# An antibody Fv against a HigA-family antidote protein

The binder covers a small, polar surface on a HigA-family addiction module antidote protein from Labilibaculum. This surface comprises a short helix, the loops on either side and the start of the next helix, and it displays threonines, asparagines, lysines and a glutamate.

Target sequence: MRQSITKAMKTIDNLTPYIATHLGEVLSDELEANGITQTEFSKTTGINKNLLTEIIEGKQNINGELSIMLEQALGIHAEYWLELQKNYESDRTKIEVTNKAC

Starting Fv: VH: QVQLVQSGAEVKKPGASVKVSCKASGYTFTDDGLNWVRQAPGQGLEWMGWISPGLGLINYAQKVQGRVTMTADTSTSTAYMDLRSLRSDDTAVYYCARALEDDGVFLMDVWGQGTTVTVSS VL: DIVMTQTPLSLSVTPGQPASISCKSSQSLESPDGPTFLYWYLQKPGQPPQLLIYKVSNRFSGVPDRFSGSGSGTDFTLKISRVEAEDVGIYYCMQDLNIPNTFGQGTKVEIK

In silico complex, binder last:
Amino acid sequence: MRQSITKAMKTIDNLTPYIATHLGEVLSDELEANGITQTEFSKTTGINKNLLTEIIEGKQNINGELSIMLEQALGIHAEYWLELQKNYESDRTKIEVTNKAC
Amino acid sequence: QVQLVQSGAEVKKPGASVKVSCKASGYTFTDDGLNWVRQAPGQGLEWMGWISPGLGLINYAQKVQGRVTMTADTSTSTAYMDLRSLRSDDTAVYYCARALEDDGVFLMDVWGQGTTVTVSS
Amino acid sequence: DIVMTQTPLSLSVTPGQPASISCKSSQSLESPDGPTFLYWYLQKPGQPPQLLIYKVSNRFSGVPDRFSGSGSGTDFTLKISRVEAEDVGIYYCMQDLNIPNTFGQGTKVEIK
């Protein structure tokens, strides 16, 4: 009986991601790896400090202009950032649907 | 004691260039950034740009983009601001000011004494 | 660019009396769950600017407690509870929300 429940939980886990990762987490990790603070990144790129914080916290998406600014600053293609954003929206939707079914 | 000591006054003709130095002491030069700010006679303050000597990060105000170069020599703890193609409206006192990061904001906590640049024909 | 507008542009004060300077920004200087990027500087005659206040209301080290800052959003105020002779100069507000950093046009404070 306990093993049947555990097996069902594993099956559910394999079909739906546990978390959706916003591009802001990847950006934050890149900045940390390069020893650049958010304040320094804002100053060197010209991205508004308020906007940068919202992106890193996953509260704001990016547009084409911002994706190019990220490419110029970090050397990571603009298309990669936009793909991370697209995948986040898809994964978040899957998680929300699963939570409502419970 | 943190100090920023700038080079002396300059008189230039239109079309020339000027290079202002800013020597830092009393702190680890590569730990903090530097702003350049100018003030035309009888006018307010105008931000020109910023450099991080330790990280090699730079940004310039759009108004002077293409005419300004900011550099730093870590071996002498000295920053430089080179302004080219001078015009009469570049006549100003030029300041360097430390960019000290404190709890998510930059402070311009220490300023150089200023360098007067006069551009006249 | 964020436009910073100061009022008044000139202020003549009897020693020992209060002074108040207003600064308005063309957009909010607040951040979500973070600081507000508003600063005050004093430029005494013949001197470089000196930092007085950061994050709206934080006095920088060595700044007398007669100086206080307040405000939020786009509206900010610097107050001097009792103006002294050494307070003469030009006061600037400044924003560092984004580049270019921009200053108000300045408020000249004189003793009458």

The structures and outcomes here are all computed rather than measured, so every effect on binding is a prediction. Residues are numbered sequentially along each chain. Each variant is built on, and compared with, the best design so far, called the template.

## CDR-H3, CDR-L3 and the polar surface

Under the variant pairing heavy-chain I58T and E101D, interaction with the target is predicted to be strongly disfavoured. Heavy-chain Ile58 only grazes target Thr44, whereas Glu101 in CDR-H3 rests against and hydrogen-bonds to target Thr37 and Thr39. The shorter aspartate may fall short of these threonines, but the variant yields no reliable bound structure, and neither swap is tested alone.

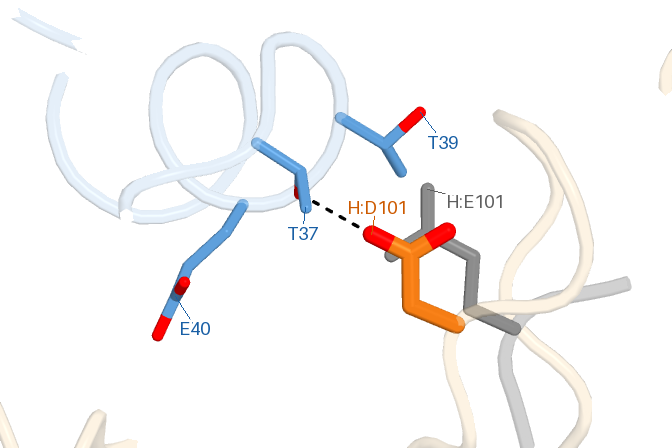
Heavy-chain E101D beside target Thr37, Thr39 and Glu40, with the old side chain gray, the new one orange and the target's residues blue. These views use one predicted model apiece and draw its polar contacts as dashes; the discussion ignores those that don't recur across predictions.

For predicted binding, light-chain D96E is very harmful. Asp96 in CDR-L3 forms salt bridges with target Lys43 and Lys49, plus a backbone hydrogen bond to the latter. With glutamate, the Fv cannot be placed on the target with confidence. Since the charge is unchanged, the extra methylene is the likely problem.

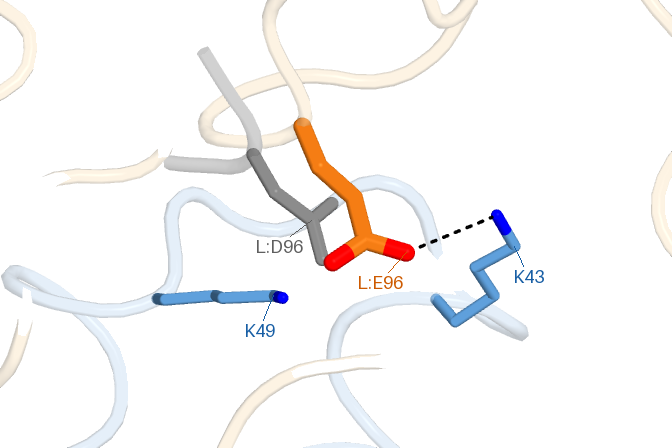
Light-chain D96E with target Lys43 and Lys49.

Swapping in light-chain N101D is expected to make the Fv a stronger binder, and this variant becomes the template. Asn101 in CDR-L3 hydrogen-bonds to target Lys43; aspartate forms a salt bridge instead, while light-chain Asp96 gives up its own bridge to that lysine. Hydrogen bonds to target Thr44 and Asn48 appear elsewhere. The gain plausibly comes from adding a complementary charge without adding bulk.

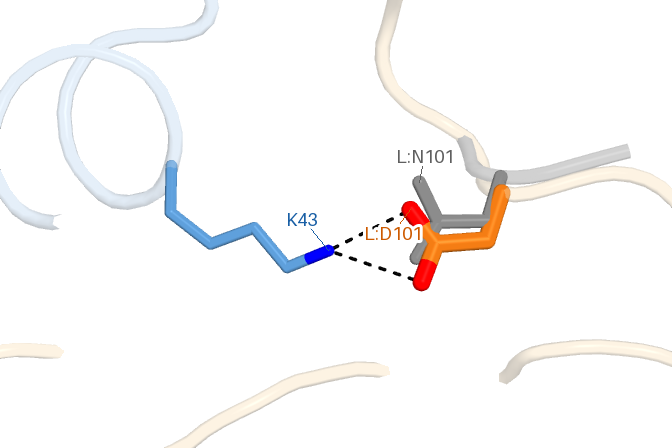
Light-chain N101D with target Lys43.

## Along the short helix and its loops

With heavy-chain L55K and light-chain N98Q, the modelled interaction is favoured, and both swaps are kept. Leu55 in CDR-H2 hardly engages the target, but lysine lies against target Gly35 and Glu40, hydrogen-bonding to the glycine's backbone and forming a salt bridge with the glutamate. Light-chain Gln98 retains a hydrogen bond to target Asn48 and adds packing there. Either swap may contribute.

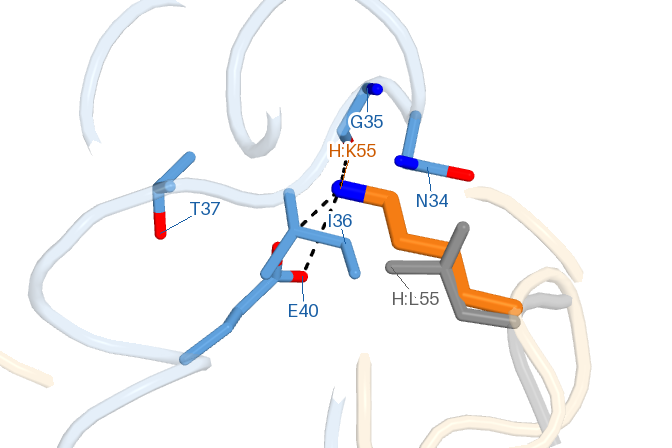
Heavy-chain L55K with target Asn34 through Thr37 and Glu40.

For computed binding, heavy-chain G104L with light-chain I99A is beneficial, and both enter the template. Where Gly104 in CDR-H3 only brushes target Thr39, leucine makes backbone hydrogen bonds to target Thr39 and Lys49. Light-chain Ala99 surrenders most of the isoleucine's packing against target Lys43 and Gly46, while heavy-chain Asn35 gains a hydrogen bond to that lysine. The loops may settle better, though the credit cannot be divided.

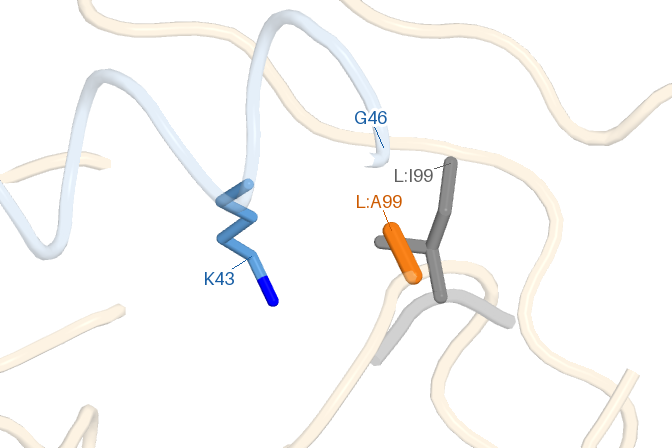
Light-chain I99A with target Lys43 and Gly46.

Swapping in heavy-chain V105S and F106L is predicted to leave an about equally good binder, so the template stands. Heavy-chain position 105 remains marginal to the interface, and leucine at 106 lies against target Thr39, Glu40 and Lys43 just as phenylalanine does. A nonpolar side chain seems sufficient here, aromatic or not.

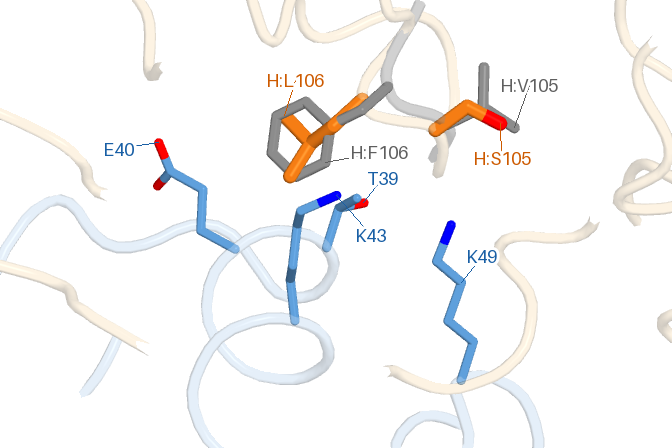
Heavy-chain F106L and V105S with target Thr39, Glu40, Lys43 and Lys49.

Under the variant carrying heavy-chain L57Y and L104G, interaction is expected to be disfavoured. Leu57 in CDR-H2 contacts target Ile36, Glu40 and Thr44, and tyrosine loses the glutamate. Glycine at heavy-chain 104 keeps the backbone hydrogen bond to target Thr39 but drops the one to Lys49. Either loss could matter.

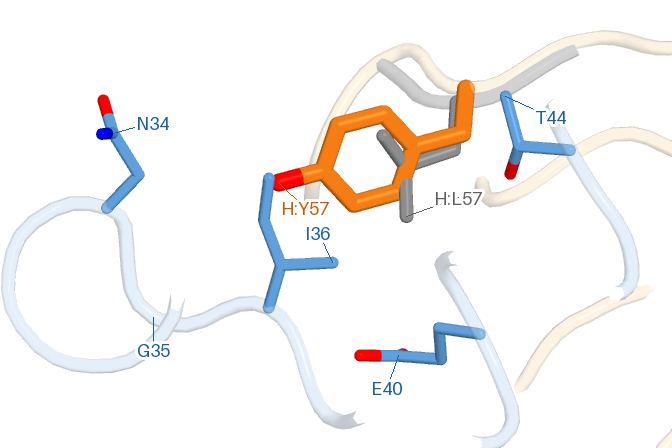
Heavy-chain L57Y with target Asn34 through Ile36, Glu40 and Thr44.

For modelled binding, heavy-chain F106R is severely harmful. Arginine still touches target Thr39 and Glu40, even forming a salt bridge with the latter, but loses the phenylalanine's packing against target Lys43. Heavy-chain Leu57 also comes away from target Glu40. Placing a positive charge near the target lysine probably costs more than the new bridge repays.

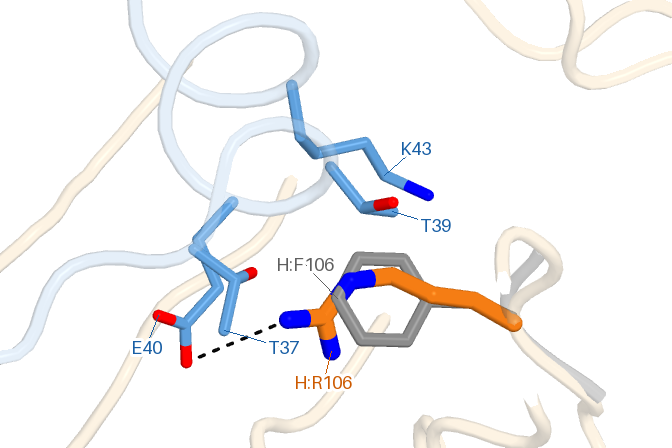
Heavy-chain F106R with target Thr37, Thr39, Glu40 and Lys43.

## The flanks of the site

Swapping in light-chain S31Y leaves a weaker predicted binder. Ser31 in CDR-L1 scarcely reaches target Asn50, whereas tyrosine leans on target Asn50 and Thr53 and hydrogen-bonds to the threonine. These added contacts do not explain the decline.

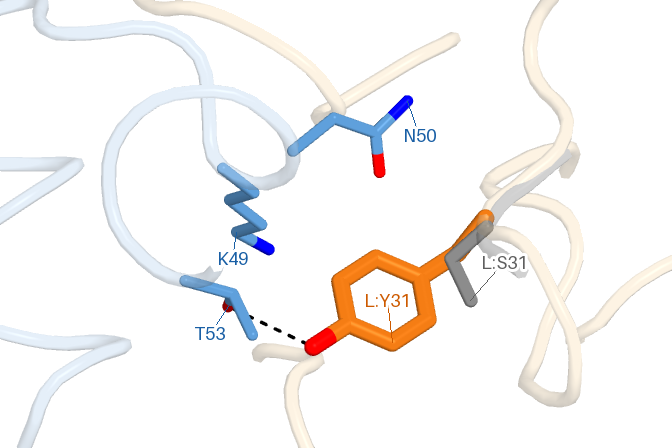
Light-chain S31Y with target Lys49, Asn50 and Thr53.

Under heavy-chain N59G, the computed interaction is essentially unaffected, and the template keeps asparagine. This CDR-H2 residue hydrogen-bonds to the backbone of target Lys43 and sits against target Thr44; glycine retains only a glancing touch of the threonine. Heavy-chain Leu57 loses its packing there too, but heavy-chain Trp50 gains a hydrogen bond to target Thr44, perhaps compensating.

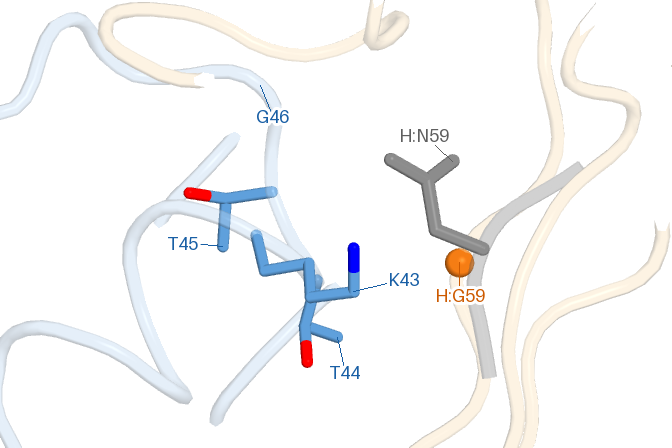
Heavy-chain N59G with target Lys43 through Gly46.

## Around target Glu40 and Lys43

For predicted binding, heavy-chain W50Y with F106K is very harmful. Tyr50 in CDR-H2 preserves the tryptophan's packing against target Glu40 and Lys43, adding a hydrogen bond to the glutamate and contact with target Thr44. Heavy-chain Lys106 loses contact with target Lys43, and heavy-chain Leu104 loses its bond to target Lys49. The resemblance to F106R suggests another misplaced positive charge, although W50Y may share the blame.

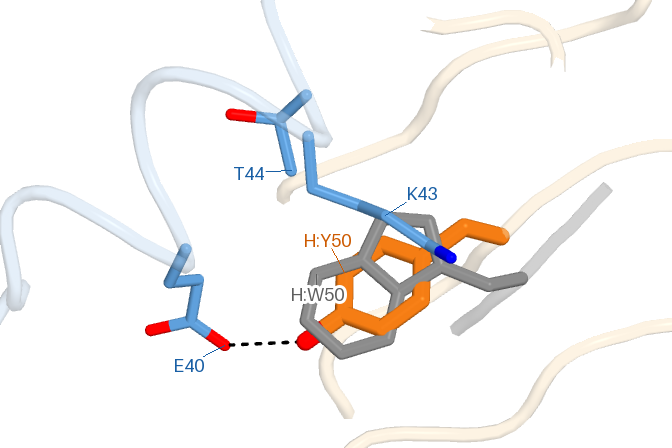
Heavy-chain W50Y with target Glu40, Lys43 and Thr44.

Swapping in heavy-chain L104Y and light-chain D101Q is expected to give a weaker binder. The tyrosine lacks the leucine's backbone hydrogen bonds to target Thr39 and Lys49, and the glutamine reduces the salt bridge with target Lys43 to a hydrogen bond. Both changes are plausible causes.

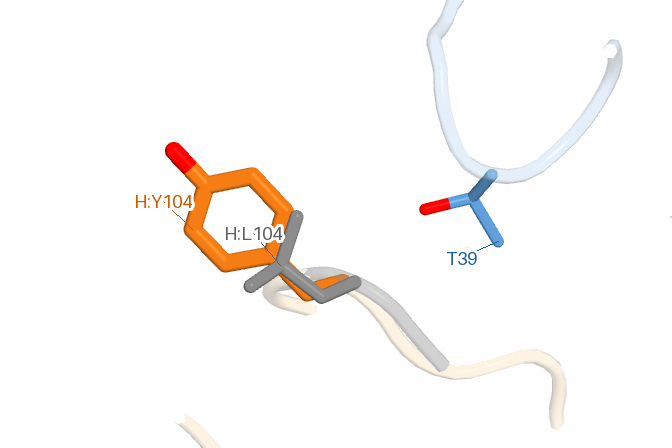
Heavy-chain L104Y with target Thr39.

With heavy-chain I58P and light-chain D101G, the modelled interaction is heavily disfavoured. Glycine removes the salt bridge to target Lys43, proline loses the isoleucine's faint contact with target Thr44, and the Fv sits differently on the target. The missing charge may be responsible, but proline could also distort CDR-H2.

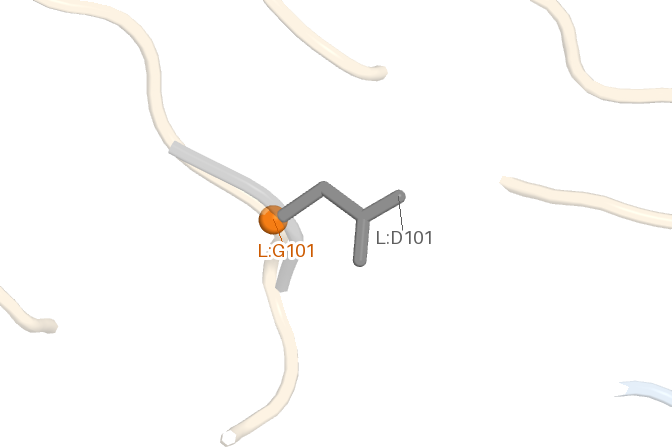
Light-chain D101G, with the old binder laid onto the new pose and no target residue near enough to draw.

For computed binding, heavy-chain K55Q with V105E is harmful. Glutamine keeps the hydrogen bond to the backbone of target Gly35 but forfeits the lysine's packing and its salt bridge with target Glu40. Heavy-chain Glu105, like valine, hardly meets the target. Target Lys43 meanwhile trades its bond with heavy-chain Asn35 for a bridge with light-chain Asp96. The lost positive charge is a likely cause, though the added acid may contribute.

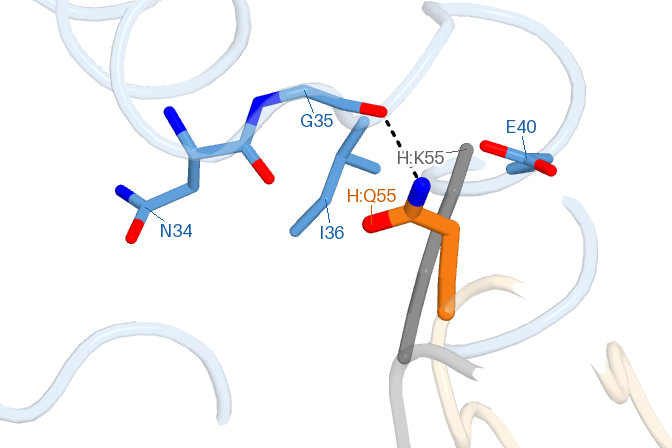
Heavy-chain K55Q with target Asn34, Gly35, Ile36 and Glu40.

Swapping in heavy-chain F106Y and light-chain A99Y is predicted to leave a far weaker binder. Heavy-chain Tyr106 holds on to target Thr39 and Lys43 but loses Glu40. Light-chain Tyr99 presses on target Gly46, which alanine only skims, and neighbouring light-chain Gln98 loses its packing against target Asn48. Either the new hydroxyl at 106 or the bulk at 99 may disturb the fit.

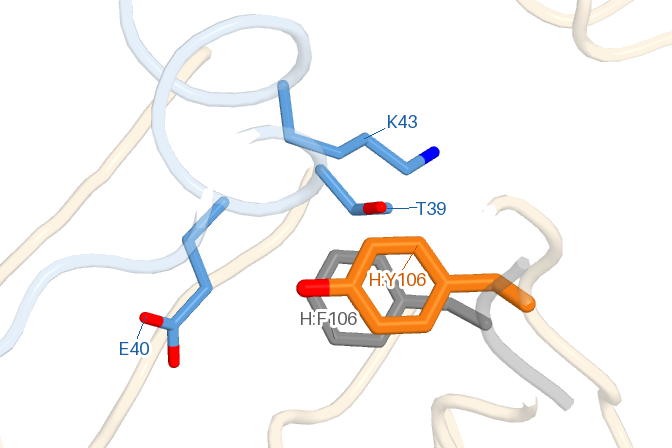
Heavy-chain F106Y with target Thr39, Glu40 and Lys43.

## The whole interface

The best design carries heavy-chain L55K and G104L with light-chain N98Q, I99A and N101D. It is predicted to bind far better than the starting Fv, and its interface is modelled with confidence.

Final Fv: VH: QVQLVQSGAEVKKPGASVKVSCKASGYTFTDDGLNWVRQAPGQGLEWMGWISPGKGLINYAQKVQGRVTMTADTSTSTAYMDLRSLRSDDTAVYYCARALEDDLVFLMDVWGQGTTVTVSS VL: DIVMTQTPLSLSVTPGQPASISCKSSQSLESPDGPTFLYWYLQKPGQPPQLLIYKVSNRFSGVPDRFSGSGSGTDFTLKISRVEAEDVGIYYCMQDLQAPDTFGQGTKVEIK

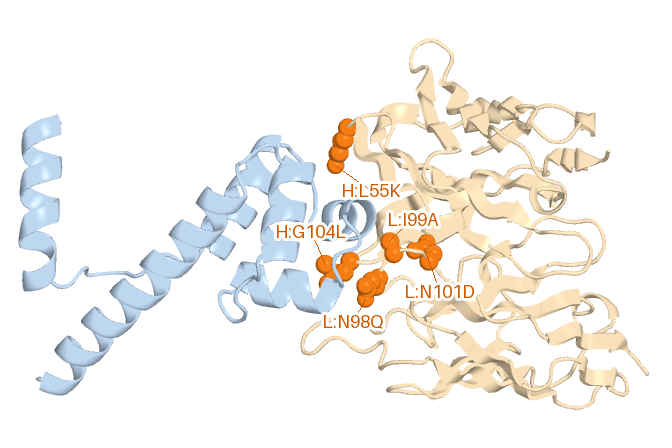
The final complex, with the target pale blue, the binder pale orange and the side chains that differ from the start as orange spheres.

The predictions favour short acids facing the target's lysines: light-chain Asp101 for target Lys43 and light-chain Asp96 for target Lys49. Heavy-chain 106 is best kept nonpolar, as phenylalanine or leucine, covering the short helix alongside heavy-chain Trp50 and Leu57.

With less certainty, because the swaps come in pairs, they favour heavy-chain Lys55 opposite target Glu40, heavy-chain Glu101 reaching target Thr37 and Thr39, and heavy-chain Leu104 with its backbone hydrogen bonds. The same caution applies to light-chain Gln98 against target Asn48 and a small residue at light-chain 99.

The changes to avoid, on these predictions, are lengthening light-chain Asp96, neutralising light-chain Asp101, placing a positive charge at heavy-chain 106 and putting tyrosine at light-chain 31.